A binder for this site on a DUF2442 domain-containing protein from Flavobacteriales faced a mixed chemical problem. The mostly helical surface presented phenylalanine, valine and isoleucine, which favor burial, among lysines and a glutamate, which are costly to strip of water.

The target sequence was: MYTATKEQIEDWKVKYESVFYIEIEDKKCYLKSPDRKTLSFASSVATSNPLKFNEILLKGCWLGGDEEIQTNDSLFLSASSKLAEIIEVKEATLVKL

The starting binder was this nanobody: QVQLVESGGGMVQPGGSLRLSCAASGFTIEDNIMHWVRRAPGKGPEWVSTIMDEGDLKYYADSVKGRFTISRDNAKNTLYLQMNSLKPEDTALYYCAKGEVDEFDPFKPKEYWGQGTQVTVSS

Modelled complex:
Amino acid sequence: MYTATKEQIEDWKVKYESVFYIEIEDKKCYLKSPDRKTLSFASSVATSNPLKFNEILLKGCWLGGDEEIQTNDSLFLSASSKLAEIIEVKEATLVKL
Amino acid sequence: QVQLVESGGGMVQPGGSLRLSCAASGFTIEDNIMHWVRRAPGKGPEWVSTIMDEGDLKYYADSVKGRFTISRDNAKNTLYLQMNSLKPEDTALYYCAKGEVDEFDPFKPKEYWGQGTQVTVSS
Repeated sequence: MYTATKEQIEDWKVKYESVFYIEIEDKKCYLKSPDRKTLSFASSVATSNPLKFNEILLKGCWLGGDEEIQTNDSLFLSASSKLAEIIEVKEATLVKL
Repeated sequence: QVQLVESGGGMVQPGGSLRLSCAASGFTIEDNIMHWVRRAPGKGPEWVSTIMDEGDLKYYADSVKGRFTISRDNAKNTLYLQMNSLKPEDTALYYCAKGEVDEFDPFKPKEYWGQGTQVTVSS
């Protein structure tokens, strides 16, 4: 199992607003949140293709991990089920004036 | 003014290889997202590959993954597509496209696409 050091994790948390990991059986990967350019690109080339969309996110957000998560179909599908949660959205209040 | 000139197309047999080039002028390819798009006879445009404006982050359509390699030579301001194990279904007019700073859709370039380079794969 790939395991990042405490120092690597702290370095990522200094550089990126949010850092996550996904653990699947004995495999692990570390991800950052996607930026707008990654989301826009994924949306444009993966229209009606959620697996390609998630492939782009997983690769573009990848900080380190067990590469089998990207290449093994069942591991990829498991990771894909969590990728919506790494998209950071702040709470907002709408007020009509 | 932005110009993109594609070259390196031709006729090859199935299983053959070709290397496409895209010479860019009017901007620096190192600072931009760059795409390859193709149009087969009677079909709309199909995204092939993208190289992001950072490092070596590269993406491929499923139909070409493992066979095609996108790369760039920043000193020559030139984008490449190495095409191996070519199939009849790869027959198309191939274009390179420049990504815009605020729009990363390979099908909506604000800049002119080149005339393309024809690739024909037939036995």

Numbering runs sequentially along each chain, with no antibody scheme. All structures and binding effects were computed, so experiments might tell a different story. Each candidate was built on and compared with the template, the best design so far.

The first candidate put asparagine in place of Tyr59, a CDR2 residue that lay against the target's Phe41, Ile56 and Lys59 and hydrogen-bonded to the Ile56 backbone. Predicted affinity was far lower. No reliable binding pose emerged, plausibly because a small amide could not replace the ring's packing.

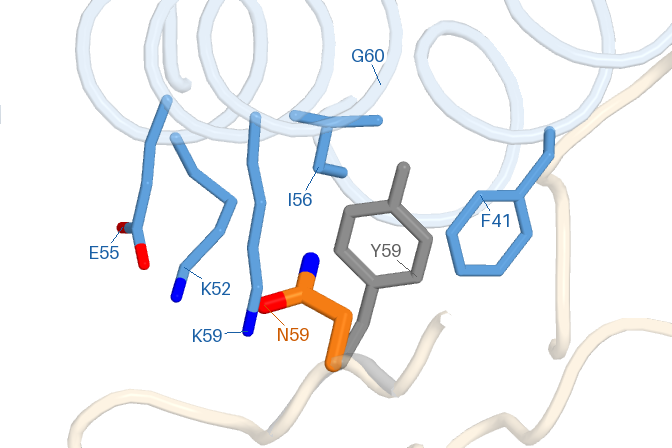
Asparagine (orange) in place of Tyr59 (gray), overlaid on the template's pose, with target residues including Phe41, Ile56 and Lys59 in blue. Throughout, dashed lines are the polar contacts of just the one model drawn; the description keeps to bonds found in a majority of the models.

Tryptophan in place of Tyr59 changed the same ring beside target Phe41 and Ile56. It was predicted to bind far worse. The indole kept the packing partners and reached target Gly60 but lacked the hydrogen bond. Its larger shape may have fitted poorly.

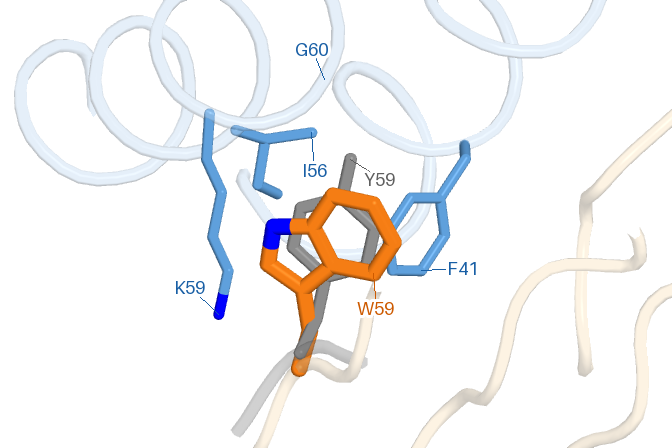
Tryptophan in place of Tyr59, with target Phe41, Ile56, Lys59 and Gly60.

Glutamine in place of Tyr59 offered that same patch a flexible amide. This candidate underperformed badly in silico. Its pose was uncertain, suggesting that extra reach did not make an amide suit these nonpolar neighbors.

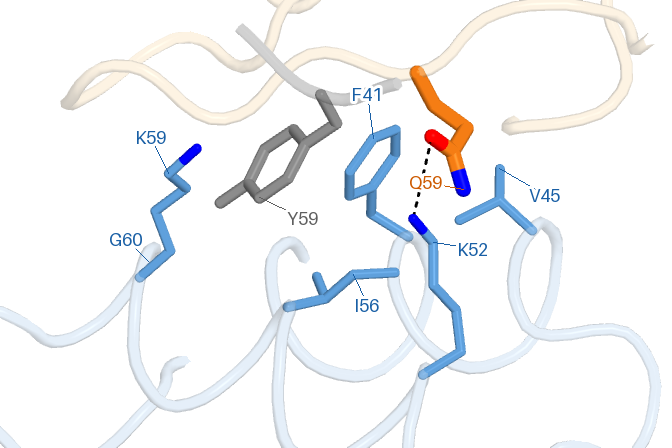
Glutamine in place of Tyr59, with target residues including Phe41, Ile56 and Lys59.

Next came methionine in place of Thr50, a CDR2 residue touching target Phe41. The swap was predicted to be strongly deleterious. The complex could not be placed with confidence, and the longer chain may have crowded the space around Phe41.

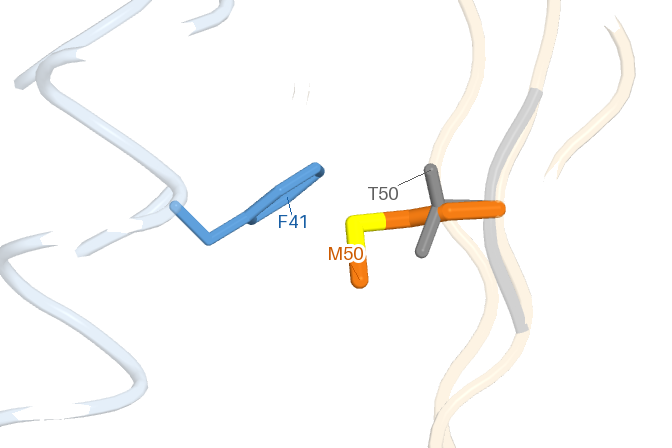
Methionine in place of Thr50, overlaid on the template's pose, with target Phe41.

Tyrosine in place of Asp53 altered a CDR2 residue that formed a salt bridge with target Lys37. Predicted affinity was lower. Tyrosine leaned on the lysine and hydrogen-bonded to it, but these neutral contacts apparently did not repay the lost charge pairing.

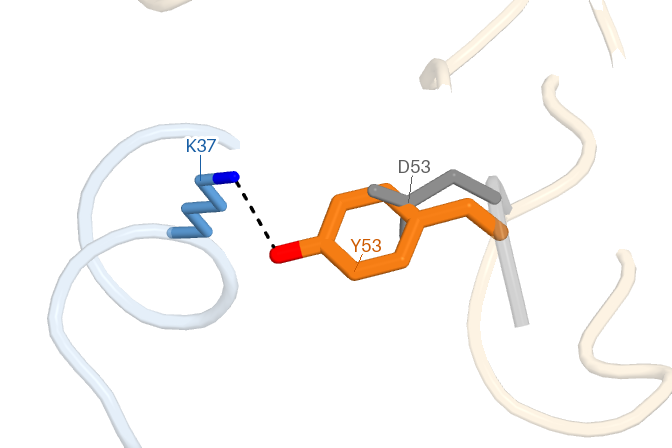
Tyrosine in place of Asp53, with target Lys37.

Another candidate carried tryptophan in place of Leu57, which rested in CDR2 against target Lys59 and Gly60. The swap was expected to reduce affinity sharply. No dependable pose was found, perhaps because the rigid indole needed more room than leucine.

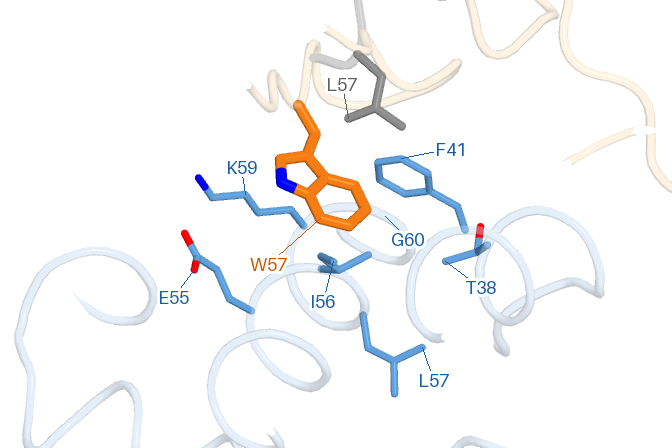
Tryptophan in place of Leu57, with target residues including Phe41, Lys59 and Gly60.

Aspartate in place of Lys58 reversed the charge of a CDR2 residue whose backbone hydrogen-bonded to target Lys59. Predicted affinity was higher, and this candidate became the template. Asp58 kept the backbone bond and added a salt bridge to the same lysine. The gain probably came from turning a positive neighbor of Lys59 into a negative partner.

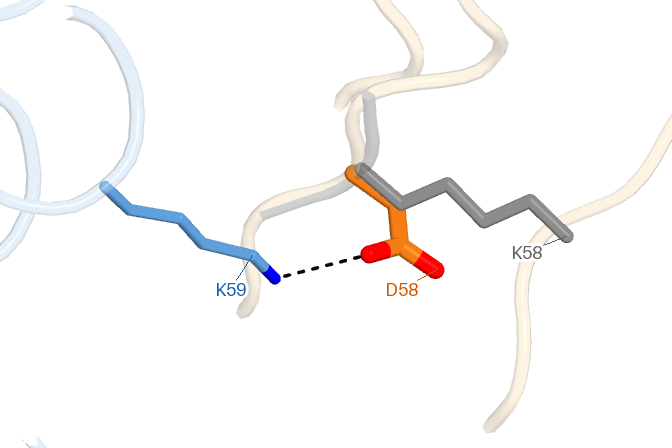
Aspartate in place of Lys58, with target Lys59.

On the Asp58 template, valine in place of Met52 shortened a CDR2 side chain that touched target Lys37 and Phe41. The candidate was predicted to bind far worse. Valine held no consistent contact, binder Leu57 left target Lys59, and binder Tyr59 lost its bond to the target's Ile56 backbone. Methionine's reach seemed to help seat the surrounding loop.

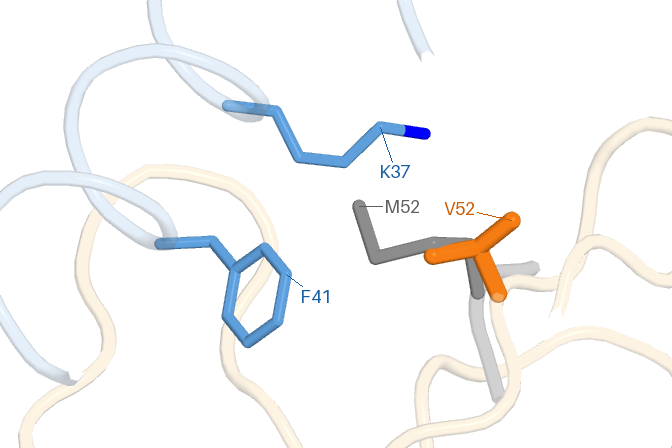
Valine in place of Met52, with target Lys37 and Phe41.

Threonine in place of Tyr59 revisited the ring against target Phe41, Ile56 and Lys59, now hydrogen-bonded to the backbones of Ile56 and Gly60. Predicted affinity was much lower. The pose was unreliable, as with the amides, consistent with a small polar side chain leaving this patch poorly covered.

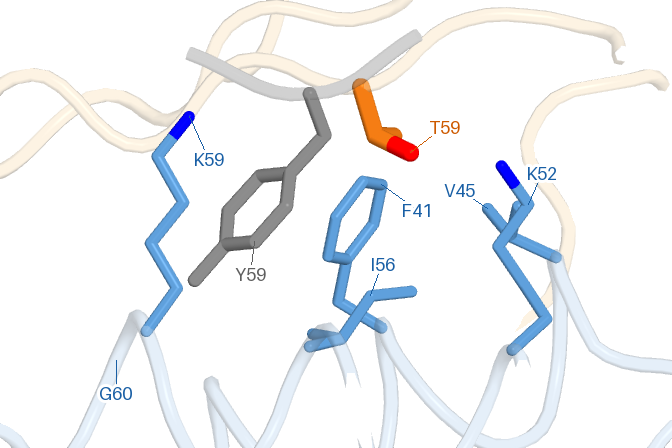
Threonine in place of Tyr59, with target residues including Phe41, Ile56 and Gly60.

In CDR1, methionine in place of Ile33 changed a residue lying against target Lys37. The swap was predicted to be roughly neutral and was not kept. Methionine made the same contact, so either aliphatic side chain could presumably cover the lysine's hydrocarbon stem.

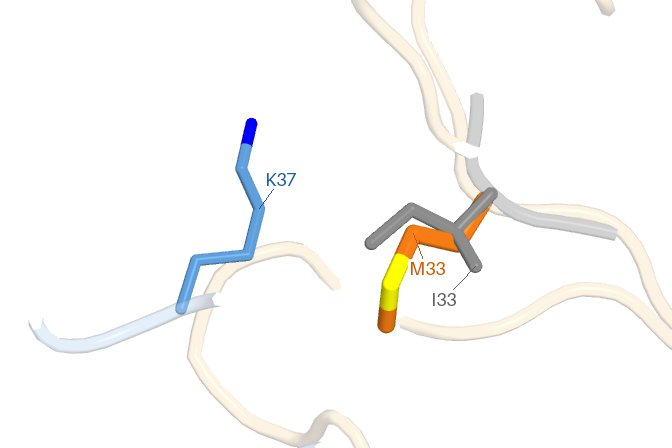
Methionine in place of Ile33, with target Lys37.

Tryptophan in place of Ile33 brought an aromatic ring to that contact with target Lys37. It underperformed in silico. The ring touched both Lys37 and Phe41, but binder Met52 lost its hold on Lys37, so the added bulk may have displaced a useful neighbor.

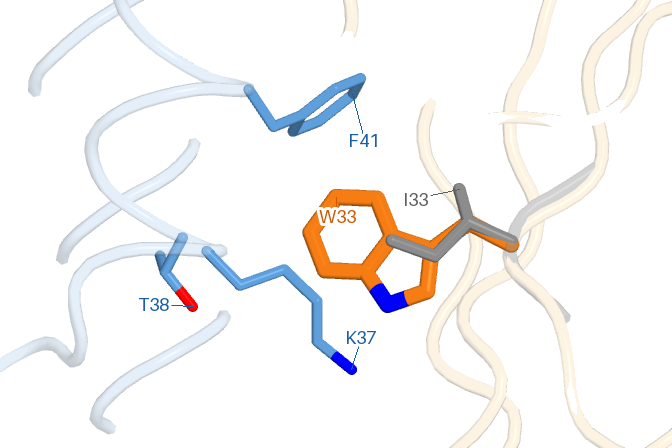
Tryptophan in place of Ile33, with target Lys37, Thr38 and Phe41.

Tryptophan in place of His35 enlarged a CDR1 side chain that sat against target Phe41. The swap was expected to enhance affinity, and it joined Asp58 in the template. Trp35 spanned target Phe41 and Val45, probably burying more nonpolar surface than the smaller, more polar histidine.

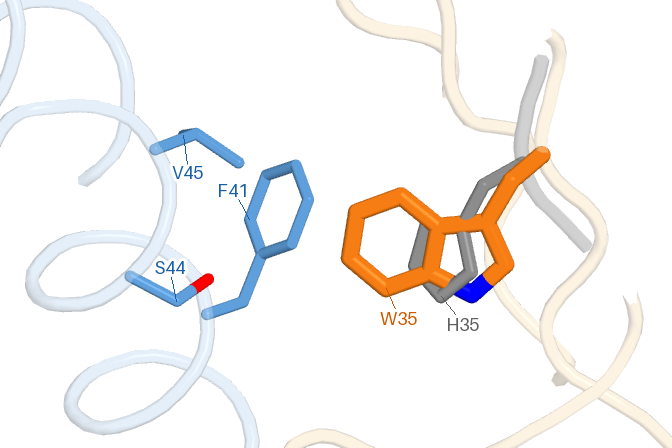
Tryptophan in place of His35, with target Phe41, Ser44 and Val45.

The next candidate had tyrosine in place of Leu57, which in this template touched only target Lys59. It was predicted to bind worse. Tyrosine contacted target Gly60 as well as Lys59, so the contacts alone did not explain the decline.

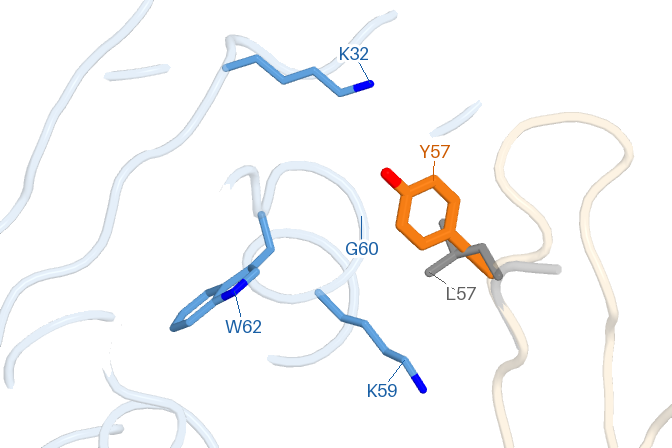
Tyrosine in place of Leu57, with target Lys32, Lys59, Gly60 and Trp62.

Arginine in place of Asp53 reversed the charge paired with target Lys37. Predicted affinity was far lower. Positive charges now sat close together, and binder Tyr59 lost its bond to the target's Gly60 backbone, although binder Lys65 gained packing against target Glu55. Repulsion on top of a lost salt bridge would explain why arginine cost more than neutral tyrosine had.

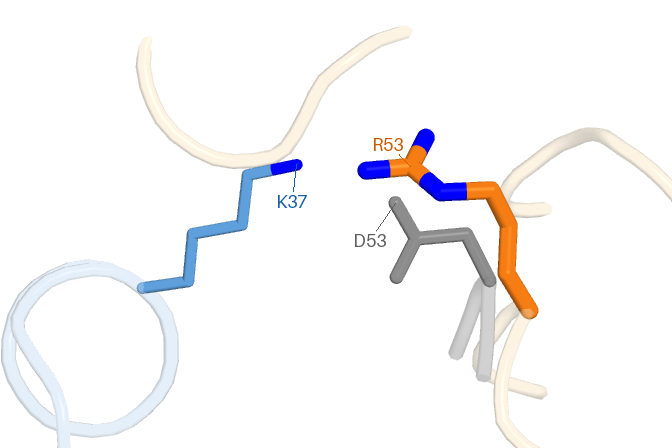
Arginine in place of Asp53, with target Lys37.

Phenylalanine in place of Tyr59 removed just the hydroxyl, which bonded to the target backbone at Ile56 and Gly60. Predicted affinity was about the same, and the template kept tyrosine. The ring still met target Phe41, Ile56 and Lys59 without those bonds. This implied that the earlier losses here had more to do with the ring's size and shape than with hydrogen bonding.

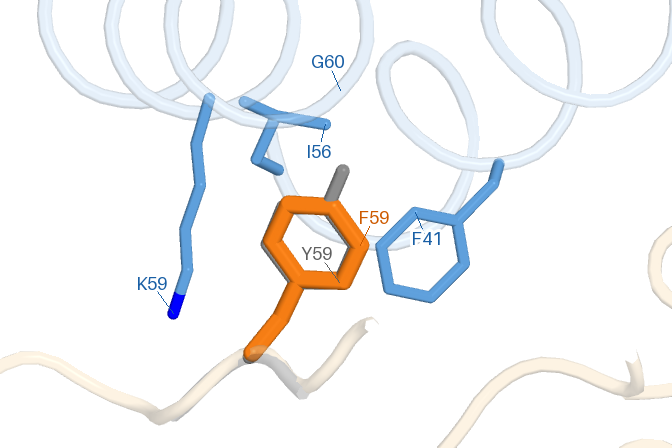
Phenylalanine in place of Tyr59, with target Phe41, Ile56, Lys59 and Gly60.

Valine in place of Trp35 set a small branched side chain where the indole covered target Phe41 and Val45. The swap was predicted to be deleterious. Valine made no lasting contact, and Val101 in CDR3 came away from target Ser40 and Phe41. Binder Glu54 gained a salt bridge to target Lys37, and binder Phe104 a backbone hydrogen bond to target Ser44, without making up the difference. Position 35 seemed to need reach as well as hydrophobicity.

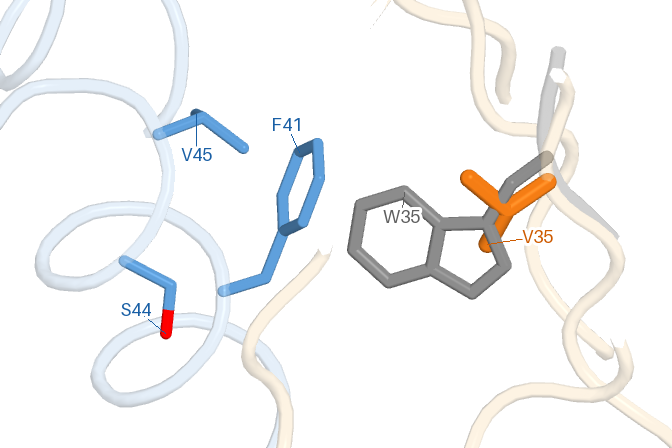
Valine in place of Trp35, with target Phe41, Ser44 and Val45.

Tryptophan in place of Leu57, the neighbor of target Lys59, was tried again with Asp58 and Trp35 present. It underperformed in silico by a wide margin. The indole touched target Gly60 instead of Lys59, framework Trp47 lost contact with target Lys52, and binder Glu54 came near the like-charged target Asp35. A bulky ring here may have shifted the wider interface.

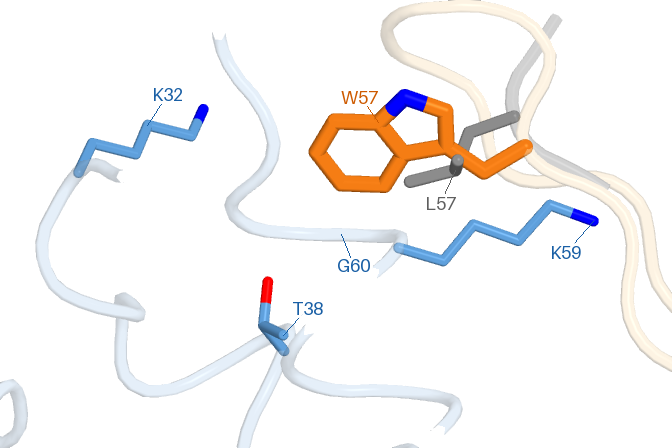
Tryptophan in place of Leu57, with target Lys32, Thr38, Lys59 and Gly60.

Aspartate in place of Glu103 shortened a CDR3 residue that had no stable contact with the target. The swap was predicted to be essentially neutral and was not adopted. Aspartate also found no regular partner, which probably explained the indifference.

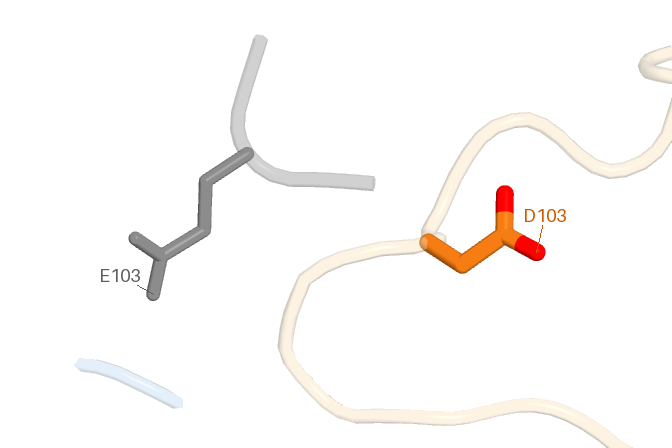
Aspartate in place of Glu103, with the template overlaid on the new pose and no target residue near enough to draw.

The best design overall carried aspartate in place of Lys58 and tryptophan in place of His35. Its interface was confidently modelled, and it was predicted to bind far better than the starting nanobody.

Its sequence was: QVQLVESGGGMVQPGGSLRLSCAASGFTIEDNIMWWVRRAPGKGPEWVSTIMDEGDLDYYADSVKGRFTISRDNAKNTLYLQMNSLKPEDTALYYCAKGEVDEFDPFKPKEYWGQGTQVTVSS

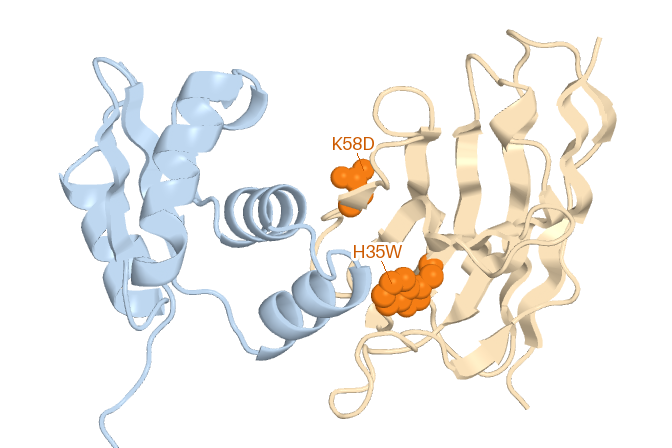
The final complex, with the target in pale blue, the binder in pale orange and the changed side chains, Trp35 and Asp58, as orange spheres.

The predictions favored a binder that fitted closely over the target's Phe41, Val45 and Ile56. That meant tyrosine or phenylalanine at binder position 59, a broad tryptophan at 35, a long methionine at 52 and a compact threonine at 50. Around this core they favored aspartates at 53 and 58, facing target Lys37 and Lys59, with leucine at 57 and isoleucine or methionine at 33. Framework Trp47, Tyr60, Asp62 and Lys65, and Val101 in CDR3, also made contacts but were never varied.

The predictions disfavored giving up the negative charge at binder position 53, shrinking 35 or 52 to valine, and placing small polar residues at 59. They also disfavored extra bulk as methionine at 50, aromatic rings at 57, or tryptophan at 33 or 59, even when the larger side chain touched more of the target.